# Side-chain changes in a minibinder against a bacterial ABC transporter-related protein

A loop phenylalanine, flanked by leucine and proline, marks the site on this target, a bacterial ABC transporter-related protein. Tyrosines and charged residues lie around it, and the starting 85-residue minibinder met this surface mainly with its third helix. All structures and binding changes here were predicted by computation, not observed in experiments.

Target sequence: MHGPHPGNRHTPADAAIEFSVVSRHYGSVRAVDAVSLRIDRGEFFSMLGPSGSGKTTCLRLIAGFEQPDGGAVRLNGKEVNRVPPYERDVNTVFQDYALFPHLSVIENVEYGLRAKGIAGNEARQRAGVALEQVALSGYGERRPAQLSGGQRQRVALARAIVNRPSVLLLDEPLGSLDLRLREQMQTELRKLHRQLGITFVYVTHDQQEAMSMSDRVAVFSRGRIEQVDTPRTLYKQPVSSFVAEFVGGSNILRADLAKKAGGRGTEILSIRPEQIDVLACDVISRDGCVGLAGTLANIQYQGANSRYEVDVGGQMLVAQFPSGKEPNGVAIGEPVQLAWLGSDAVRLDR

Starting binder: MKFEEKIRKLLEKFEYLDEELIDFYVKWFEKFEDDYEEAYKEFKEENDTDDEEDIDEFFDRYQLTALQYDEPLIQRLFKKWKKSQ

Structure prediction before any mutation:
Amino acid sequence: MHGPHPGNRHTPADAAIEFSVVSRHYGSVRAVDAVSLRIDRGEFFSMLGPSGSGKTTCLRLIAGFEQPDGGAVRLNGKEVNRVPPYERDVNTVFQDYALFPHLSVIENVEYGLRAKGIAGNEARQRAGVALEQVALSGYGERRPAQLSGGQRQRVALARAIVNRPSVLLLDEPLGSLDLRLREQMQTELRKLHRQLGITFVYVTHDQQEAMSMSDRVAVFSRGRIEQVDTPRTLYKQPVSSFVAEFVGGSNILRADLAKKAGGRGTEILSIRPEQIDVLACDVISRDGCVGLAGTLANIQYQGANSRYEVDVGGQMLVAQFPSGKEPNGVAIGEPVQLAWLGSDAVRLDR
Amino acid sequence: MKFEEKIRKLLEKFEYLDEELIDFYVKWFEKFEDDYEEAYKEFKEENDTDDEEDIDEFFDRYQLTALQYDEPLIQRLFKKWKKSQ
């Protein structure tokens, strides 16, 4: 295949999951509102958004725990709208891991194999391999009550992968872990995905998790997808102020402030904190730069970076600097100028 | 809400489960009620919660997991039981 044009030269990868104008309602609430989405086979795909945005409902529609009110859900090209969860080639890891408390670790992992009639010695052997894949060799005889949260998560992962599903669904799986363990598990999840080669669908409200692990991310808002792109494109080319703000915390300039900053008509401007310079008010700005006057309200030292908060007409704007590169000649409470290259701003119509 | 009522409430959401199968599924899980009550107690302690919504969500996730993995076995046991009637 040569390029996106012409004829049949652009053939997308086989879709593992496809939503065709899918809706799901709970009374008057449109939890999922005419969503169309394609997830490729073998992709690490994240659904990112705030609580109530529709991402968890989409996960449940894939798993068969919910049925769509409209549209079609397809798994590997086959419509599954009325296929029960246990007939779908999909396993789910929930936030609380949902290990069977009456079973040992190895019994939890082998469970689905034994339920399908695989011989006990083969099921145990395959479960042992899966435990090794999640770095829990030797834990087979323990009970869930004897495990840390991170260890329970690894057992749930082993259980979910042992029967080699085509799709693994992960529902905020790191939400119960402390920050350091969360970062460690992100690395391990990426490694596991690479080893298995199956499709991962990762549901999270944490943009850092989605951006660090995913091939593509869908940003959800109010039951709809705002944008689907690679992490880099979401950061550099957000399609709306919602995406710009939710992914990486961009400064959003609207109305009069946008016009003062070089916006045209009703344009909204998005400018990232790392692209803004903070200057003493008597410093002459360079050609090609846009400037806004404000008052330095706060400085937060964060180790590798320093965060400067500037009050511009009642709106707080943020600039960020590597430590050792902070601006000179500015102090909290003093007038300052914010400056950035005009070409660095992203122009948005919403 | 009682253990049986929580299981039945969840299972009744699924159109493909008839009432007789739901009754059998409920009996299947009642065998393990003590184990689930222990897991529930540990969940409350780890999360420092008495919030009924959190507790109901925890229980539902266990049952959804069970539905995902157990159904082939439960269907076989149900058919065997039905023939013995």
């Amino acid at each position: 295949m040569h390029g996106p044009h012409p004829g049949n030269r652009h053939t997308p990868a086989d879709a593992a999951i496809e939503f065709s104008v899918v809706s799901r309602h709970y009374g008057s609430v449109r939890a999922v509102d005419a969503v169309s989405l394609r997830i490729d086979r073998g992709e690490f795909f994240s659904m990112l958004g705030p609580s109530g945005s529709g991402k968890t409902t989409c996960l449940r529609l894939i798993a068969g725990f919910e049925q769509p009110d409209g549209g079609a859900v397809r798994l590997n090209g086959k419509e599954v709208n009325r296929v029960p969860p246990y007939e779908r080639d999909v396993n789910t890891v929930f936030q609380d891991y949902a290990l069977f408390p009456h079973l040992s670790v190895i019994e939890n992992v082998e469970y689905g194999l034994r339920a399908k009639g695989i011989a006990g010695n083969e099921a145990r052997q395959r479960a042992g391999v899966a435990l090794e894949q999640v770095a829990l060799s030797g834990y087979g005889e323990r009970r869930p009550a004897q495990l840390s949260g991170g260890q329970r998560q690894r057992v749930a992962l082993a259980r979910a992968i042992v029967n080699r599903p085509s799709v693994l669904l992960l529902d905020e799986p790191l939400g119960s872990l402390d920050l350091r363990l969360r970062e460690q598990m992100q690395t391990e999840l990426r490694k596991l995905h690479r080893q298995l080669g199956i499709t991962f669908v990762y549901v999270t409200h944490d943009q850092q998790e989605a951006m660090s692990m995913s091939d593509r991310v869908a940003v959800f808002s109010r039951g709809r997808i705002e944008q689907v792109d690679t992490p880099r494109t979401l950061y550099k080319q957000p399609v709306s102020s919602f995406v710009a703000e939710f992914v990486g915390g961009s400064n959003i300039l609207r109305a009069d402030l946008a016009k003062k900053a070089g916006g045209r008509g009703t344009e909204i401007l998005s400018i990232r904190p790392e692209q803004i310079d903070v200057l003493a008010c008597d410093v002459i700005s360079r050609d090609g730069c846009v400037g806004l006057a404000g008052t330095l309200a706060n400085i937060q030292y964060q180790g590798a970076n320093s965060r400067y908060e500037v009050d511009v007409g009642g709106q707080m704007l943020v600039a960020q600097f590597p430590s050792g590169k902070e601006p000179n000649g500015v102090a909290i409470g003093e007038p300052v100028q914010l400056a950035w290259l005009g070409s660095d701003a992203v122009r948005l119509d919403r | 809400m009682k253990f049986e009522e929580k299981i039945r409430k969840l299972l009744e959401k699924f159109e493909y489960l008839d009432e007789e199968l739901i009754d059998f599924y409920v009996k299947w899980f009642e065998k393990f009620e003590d184990d689930y009550e222990e897991a529930y107690k540990e969940f409350k302690e780890e999360n420092d919660t008495d919030d009924e919504e959190d507790i109901d969500e925890f229980f539902d996730r266990y049952q959804l997991t069970a539905l995902q993995y157990d159904e082939p076995l439960i269907q076989r046991l149900f058919k065997k039981w039905k023939k013995s009637q």

Each design applied its substitutions to the binder that was the best so far and was compared with it.

## 1. Y62F

Binder Y62, in helix 3, lay against target A98, L99 and P101 and hydrogen-bonded to the L99 backbone. Once Y62F was introduced, the binder was predicted to bind more tightly, and the substitution was kept.

F62 touched the same residues without the hydrogen bond, while binder D35 gained a salt bridge to target R143. This nonpolar patch probably needed the ring more than the hydroxyl.

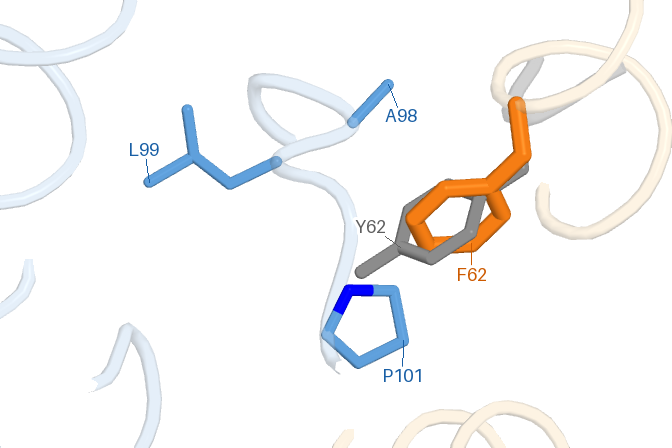
Y62F beside target A98, L99 and P101, with the old side chain gray, the new one orange and target residues blue. The close-ups each come from a single predicted structure, whose polar contacts are dashed; a bond that most other predictions lack is treated as absent in the text.

## 2. Y36I and T65L

Binder Y36, in helix 2, touched target P101 and H102, and binder T65, in helix 3, touched target F100. With Y36I and T65L, predicted binding was looser, so both were dropped.

No reliable bound arrangement emerged. Losing the ring or crowding F100 could have mattered, but the effects could not be separated.

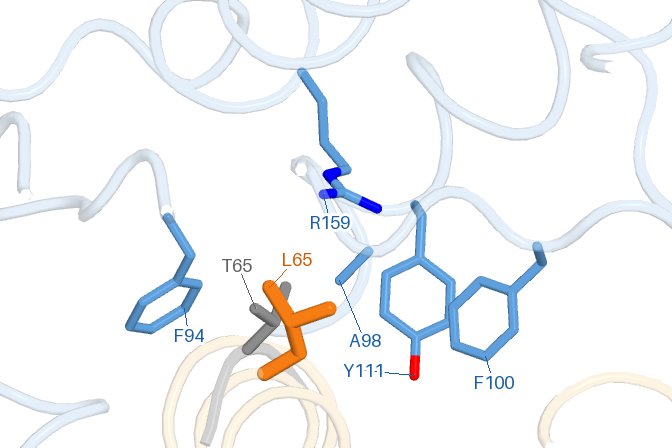
T65L among target F94, A98, F100, Y111 and R159.

## 3. Y36F and E57K

Y36F removed the hydroxyl from the ring beside target P101 and H102. E57K reversed a helix 3 charge that paired with target R60. Owing to these substitutions, the modelled complex weakened, and neither was kept.

The binder's placement was again uncertain. Lysine facing arginine was a plausible cause, although both unfavorable pairs had also replaced binder Y36.

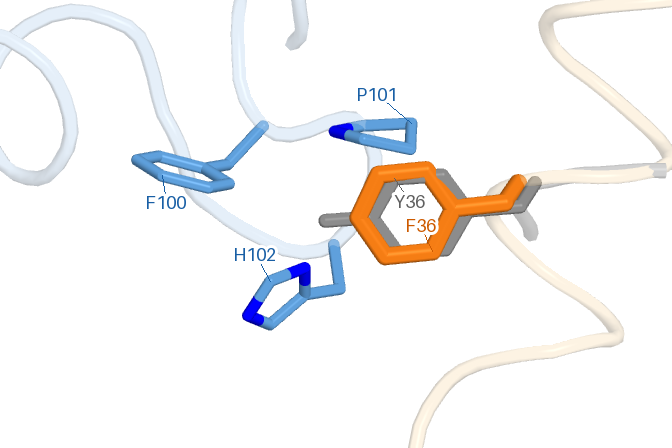
Y36F near target F100, P101 and H102.

## 4. A66F

Binder A66, in helix 3, offered only a methyl group to target F100. Once A66F was in place, expected binding became much tighter, making this the best design so far.

F66 rested against F100, and binder F62 now reached it too. Helix 2 contacts shifted, with binder E38 and E42 meeting target P101 and D35 losing its salt bridge. Enclosing F100 with aromatic rings likely buried more nonpolar surface.

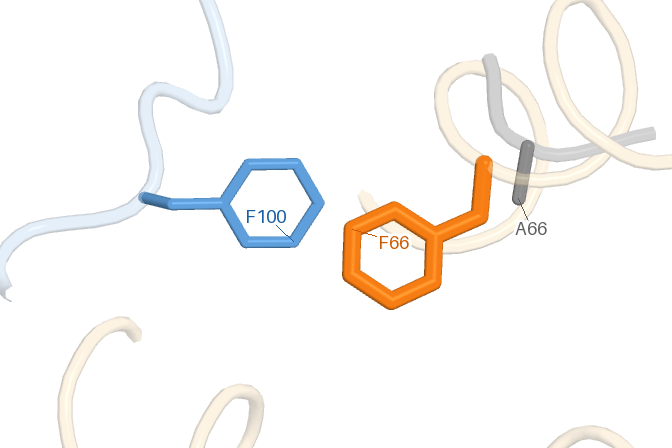
A66F next to target F100.

## 5. Y25L and F66A

Binder Y25, in helix 2, only grazed target Y86, while binder F66 sat against target F100. With Y25L and F66A, the binder was predicted to hold far more loosely, and both were discarded.

No dependable binding geometry was found. Since F66A undid the previous gain, the missing ring was the likely cause, though Y25L may have contributed.

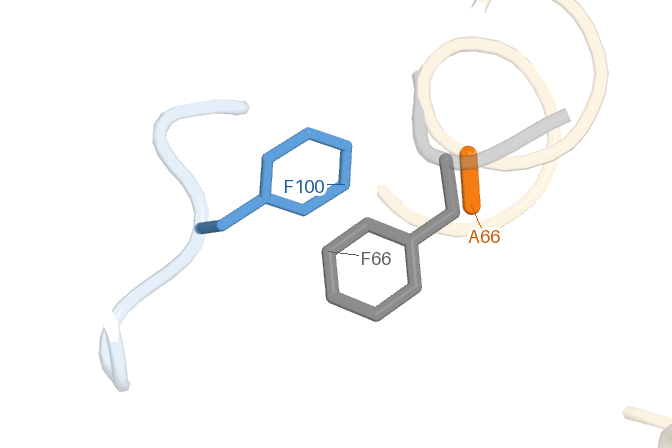
F66A next to target F100.

## 6. D70S and K83A

Binder D70, in helix 3, touched and hydrogen-bonded to target Y111 and formed a salt bridge with target R114. Binder K83, near the C-terminus, had no lasting target contact. Owing to D70S and K83A together, the computed complex strengthened, and both were carried forward.

S70 kept only the hydrogen bond, and A83 stayed clear of the target. Binder R61 gained contact with target Q95, and binder P72 shifted from target A115 to K116. A small neutral group may have been cheaper to bury than aspartate, but neither substitution was tested alone.

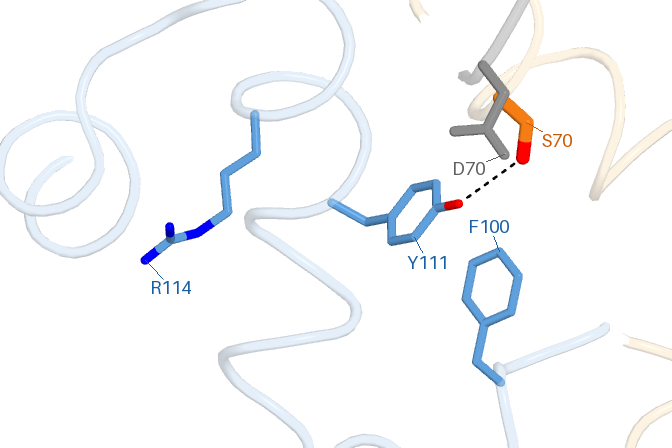
D70S near target F100, Y111 and R114.

## 7. S70H and E71Y

In helix 3, binder S70 hydrogen-bonded to target Y111, and binder E71 leaned on target Y86. Once S70H and E71Y were introduced, predicted binding became far weaker, so the pair was set aside.

H70 retained the bond and pressed against target F100 and Y111, while Y71 still touched Y86. However, binder E15, Y16 and R61 lost contact with target Q67, P85 and Q95, respectively. The added bulk may have nudged the binder out of position.

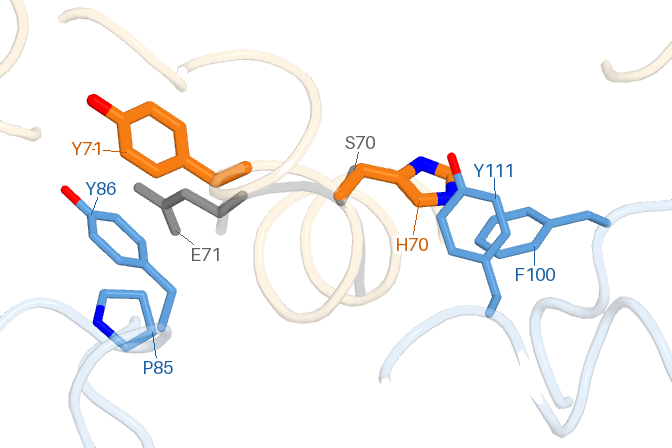
S70H and E71Y with target P85, Y86, F100 and Y111.

## 8. E46Q and F62M

Binder E46, in helix 2, had no stable partner at this stage, and binder F62 touched target A98. For E46Q with F62M, the prediction was much looser binding, and neither was retained.

Q46 hydrogen-bonded to target R152, and M62 touched A98 and P101, but binder D35 lost its hydrogen bond to target H102. The new contacts did not explain the decline. Flexible methionine may have fitted less well than a ring, or the lost negative charge may have mattered near R152.

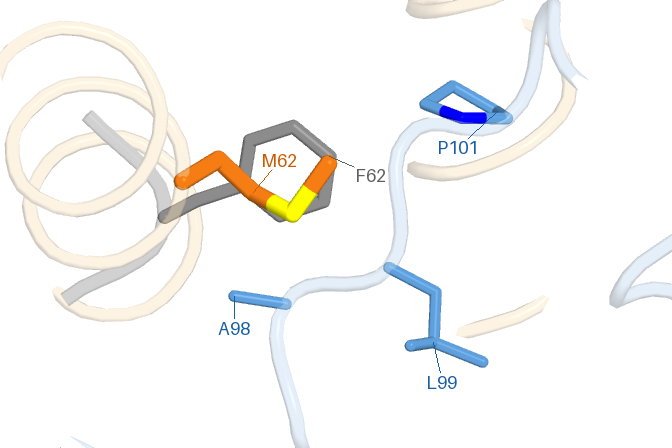
F62M beside target A98, L99 and P101.

## 9. Q75V

Binder Q75, late in helix 3, lay against target Y86. Owing to Q75V, the complex was predicted to weaken sharply, so glutamine stayed.

The binder could no longer be placed with confidence. Valine is shorter, lacks a hydrogen-bonding side chain and suits helices less well, any of which might have loosened this edge.

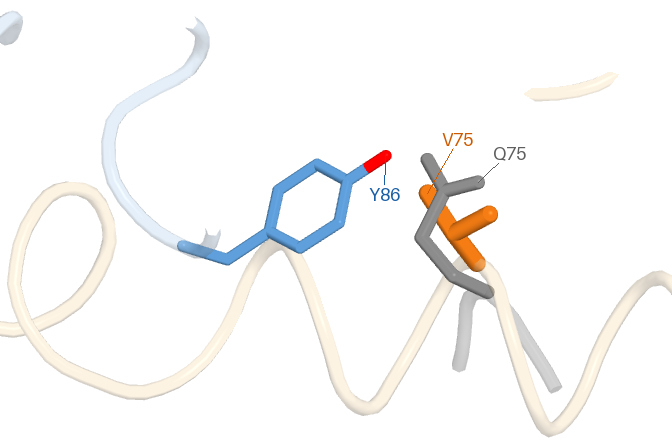
Q75V near target Y86, with the variant overlaid on the earlier design's pose.

## 10. E15R and E38G

Binder E15, in a loop, touched target Q67, and binder E38, in helix 2, touched target P101. Once E15R and E38G were made, modelled binding became weaker, and both were abandoned.

R15 put a positive charge near target R82, which had paired with E15 in the starting design. G38 made no lasting contact. Repulsion, lost packing or a floppier helix could each have contributed.

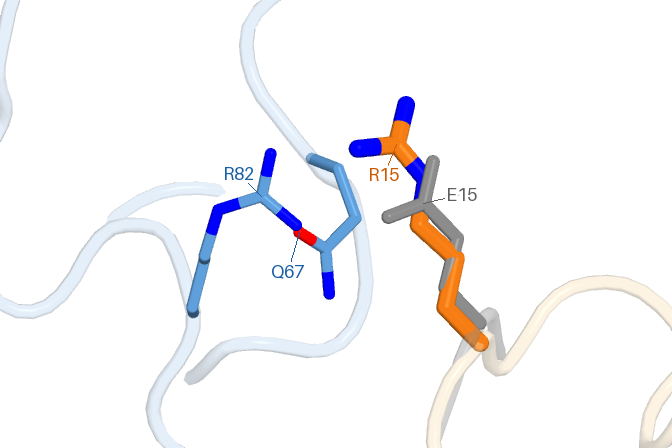
E15R near target Q67 and R82.

## 11. F58H and Y69Q

In helix 3, binder F58 rested on target D96, and binder Y69 lay against target Y111, G112 and R159. With F58H and Y69Q, expected binding was far looser, so neither went forward.

H58 added a hydrogen bond to D96. Q69 formed one to target N91 but lost the tyrosine's packing. The polar gains probably failed to replace the broad ring contact, although the pair shared the result.

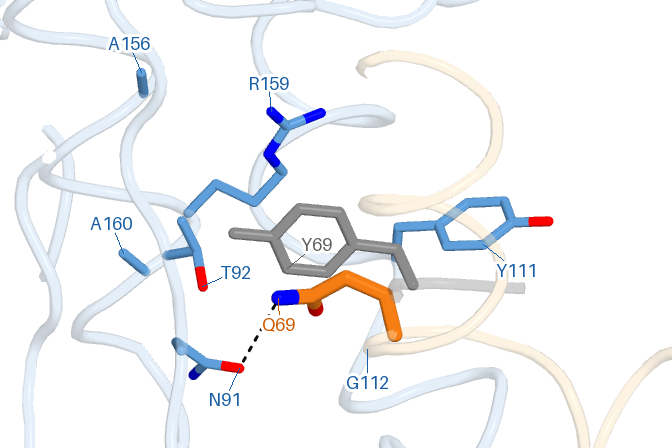
Y69Q among target N91, T92, Y111, G112, A156, R159 and A160.

## 12. R61Y

Binder R61, in helix 3, ran along target F94 and Q95 and formed a salt bridge with target D96. Owing to R61Y, the predicted complex weakened, and arginine was retained.

Y61 still touched F94 and Q95, but the salt bridge vanished, as did binder F58's contact with D96. Arginine likely suited this spot because it combined packing with a complementary charge.

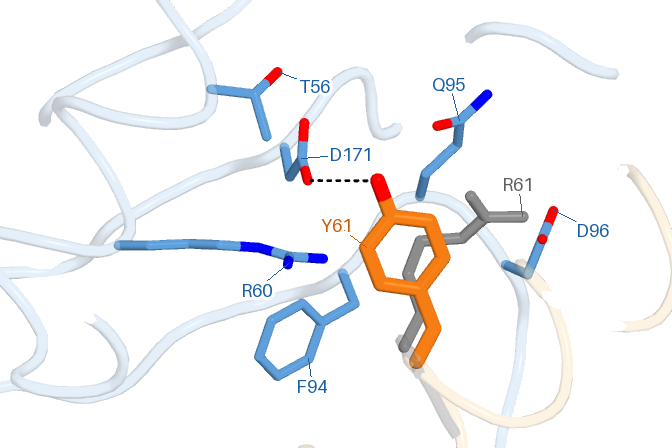
R61Y with target R60, F94, Q95 and D96 among the surrounding residues.

## 13. K13R and I55V

Neither binder K13, in helix 1, nor binder I55, in helix 3, touched the target consistently. Once K13R and I55V were introduced, computed binding became tighter, giving a new best design so far.

R13 approached the like-charged target R60, and V55 remained out of contact, so neither explained the gain directly. Binder F62 regained contact with target F100, perhaps through a small change in helix packing.

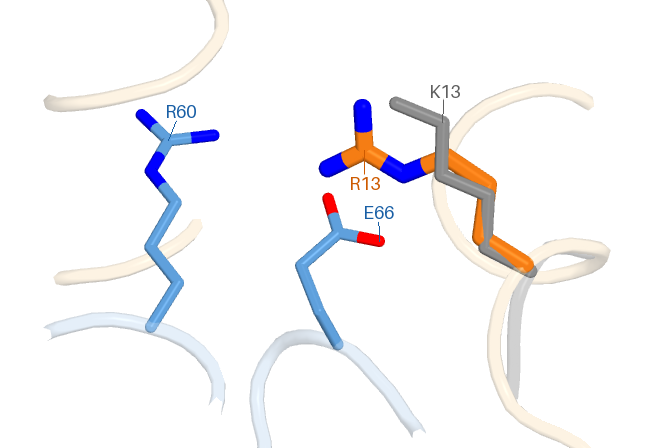
K13R near target R60 and E66.

## 14. K9A

Binder K9, in helix 1, had no persistent target contact. With K9A, the binder was predicted to hold more loosely, so lysine stayed.

A9 made no contact either, though binder Q75 lost a hydrogen bond to target Y86. The effect was presumably indirect.

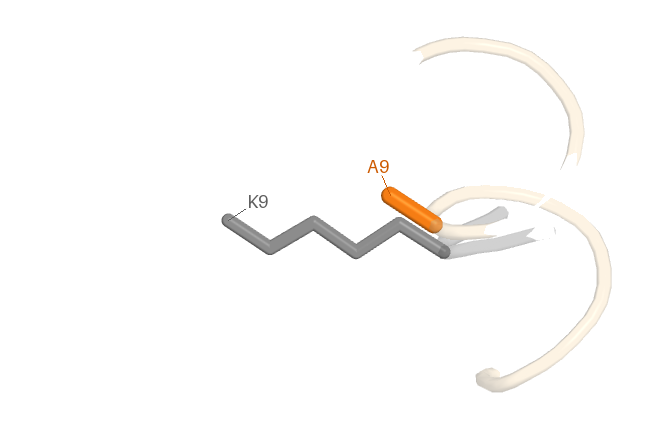
K9A, with no target residue close enough to be drawn.

## What the predictions favor

Design 13 was the best overall, carrying K13R, I55V, Y62F, A66F, D70S and K83A. It had a confidently modelled interface and was predicted to bind far more tightly than the start.

Final binder: MKFEEKIRKLLERFEYLDEELIDFYVKWFEKFEDDYEEAYKEFKEENDTDDEEDVDEFFDRFQLTFLQYSEPLIQRLFKKWKASQ

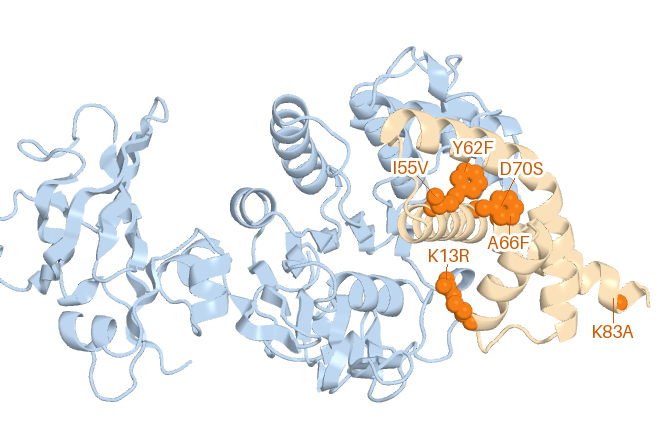
The final complex, with the target pale blue, the binder pale orange and side chains that differ from the start as orange spheres.

The predictions favored phenylalanine at binder positions 62 and 66, covering target A98 and F100. They also favored binder R61 opposite target D96 and the long polar binder Q75 beside target Y86.

Paired substitutions gave less certain support for keeping binder Y36, a ring at binder 69 against target Y111 and R159, and a small hydrogen-bonding residue at binder 70. In the final model, the acidic binder residues E15, E46, E57 and D60 paired with the target's arginines.

The changes to avoid, on these predictions, were shrinking the rings that pack on the target, adding bulk at binder 70 and 71 together, and making binder E15 or E57 positive. Extra hydrogen bonds did not guarantee a gain, and even a residue without target contacts, such as binder K9, was not free to change.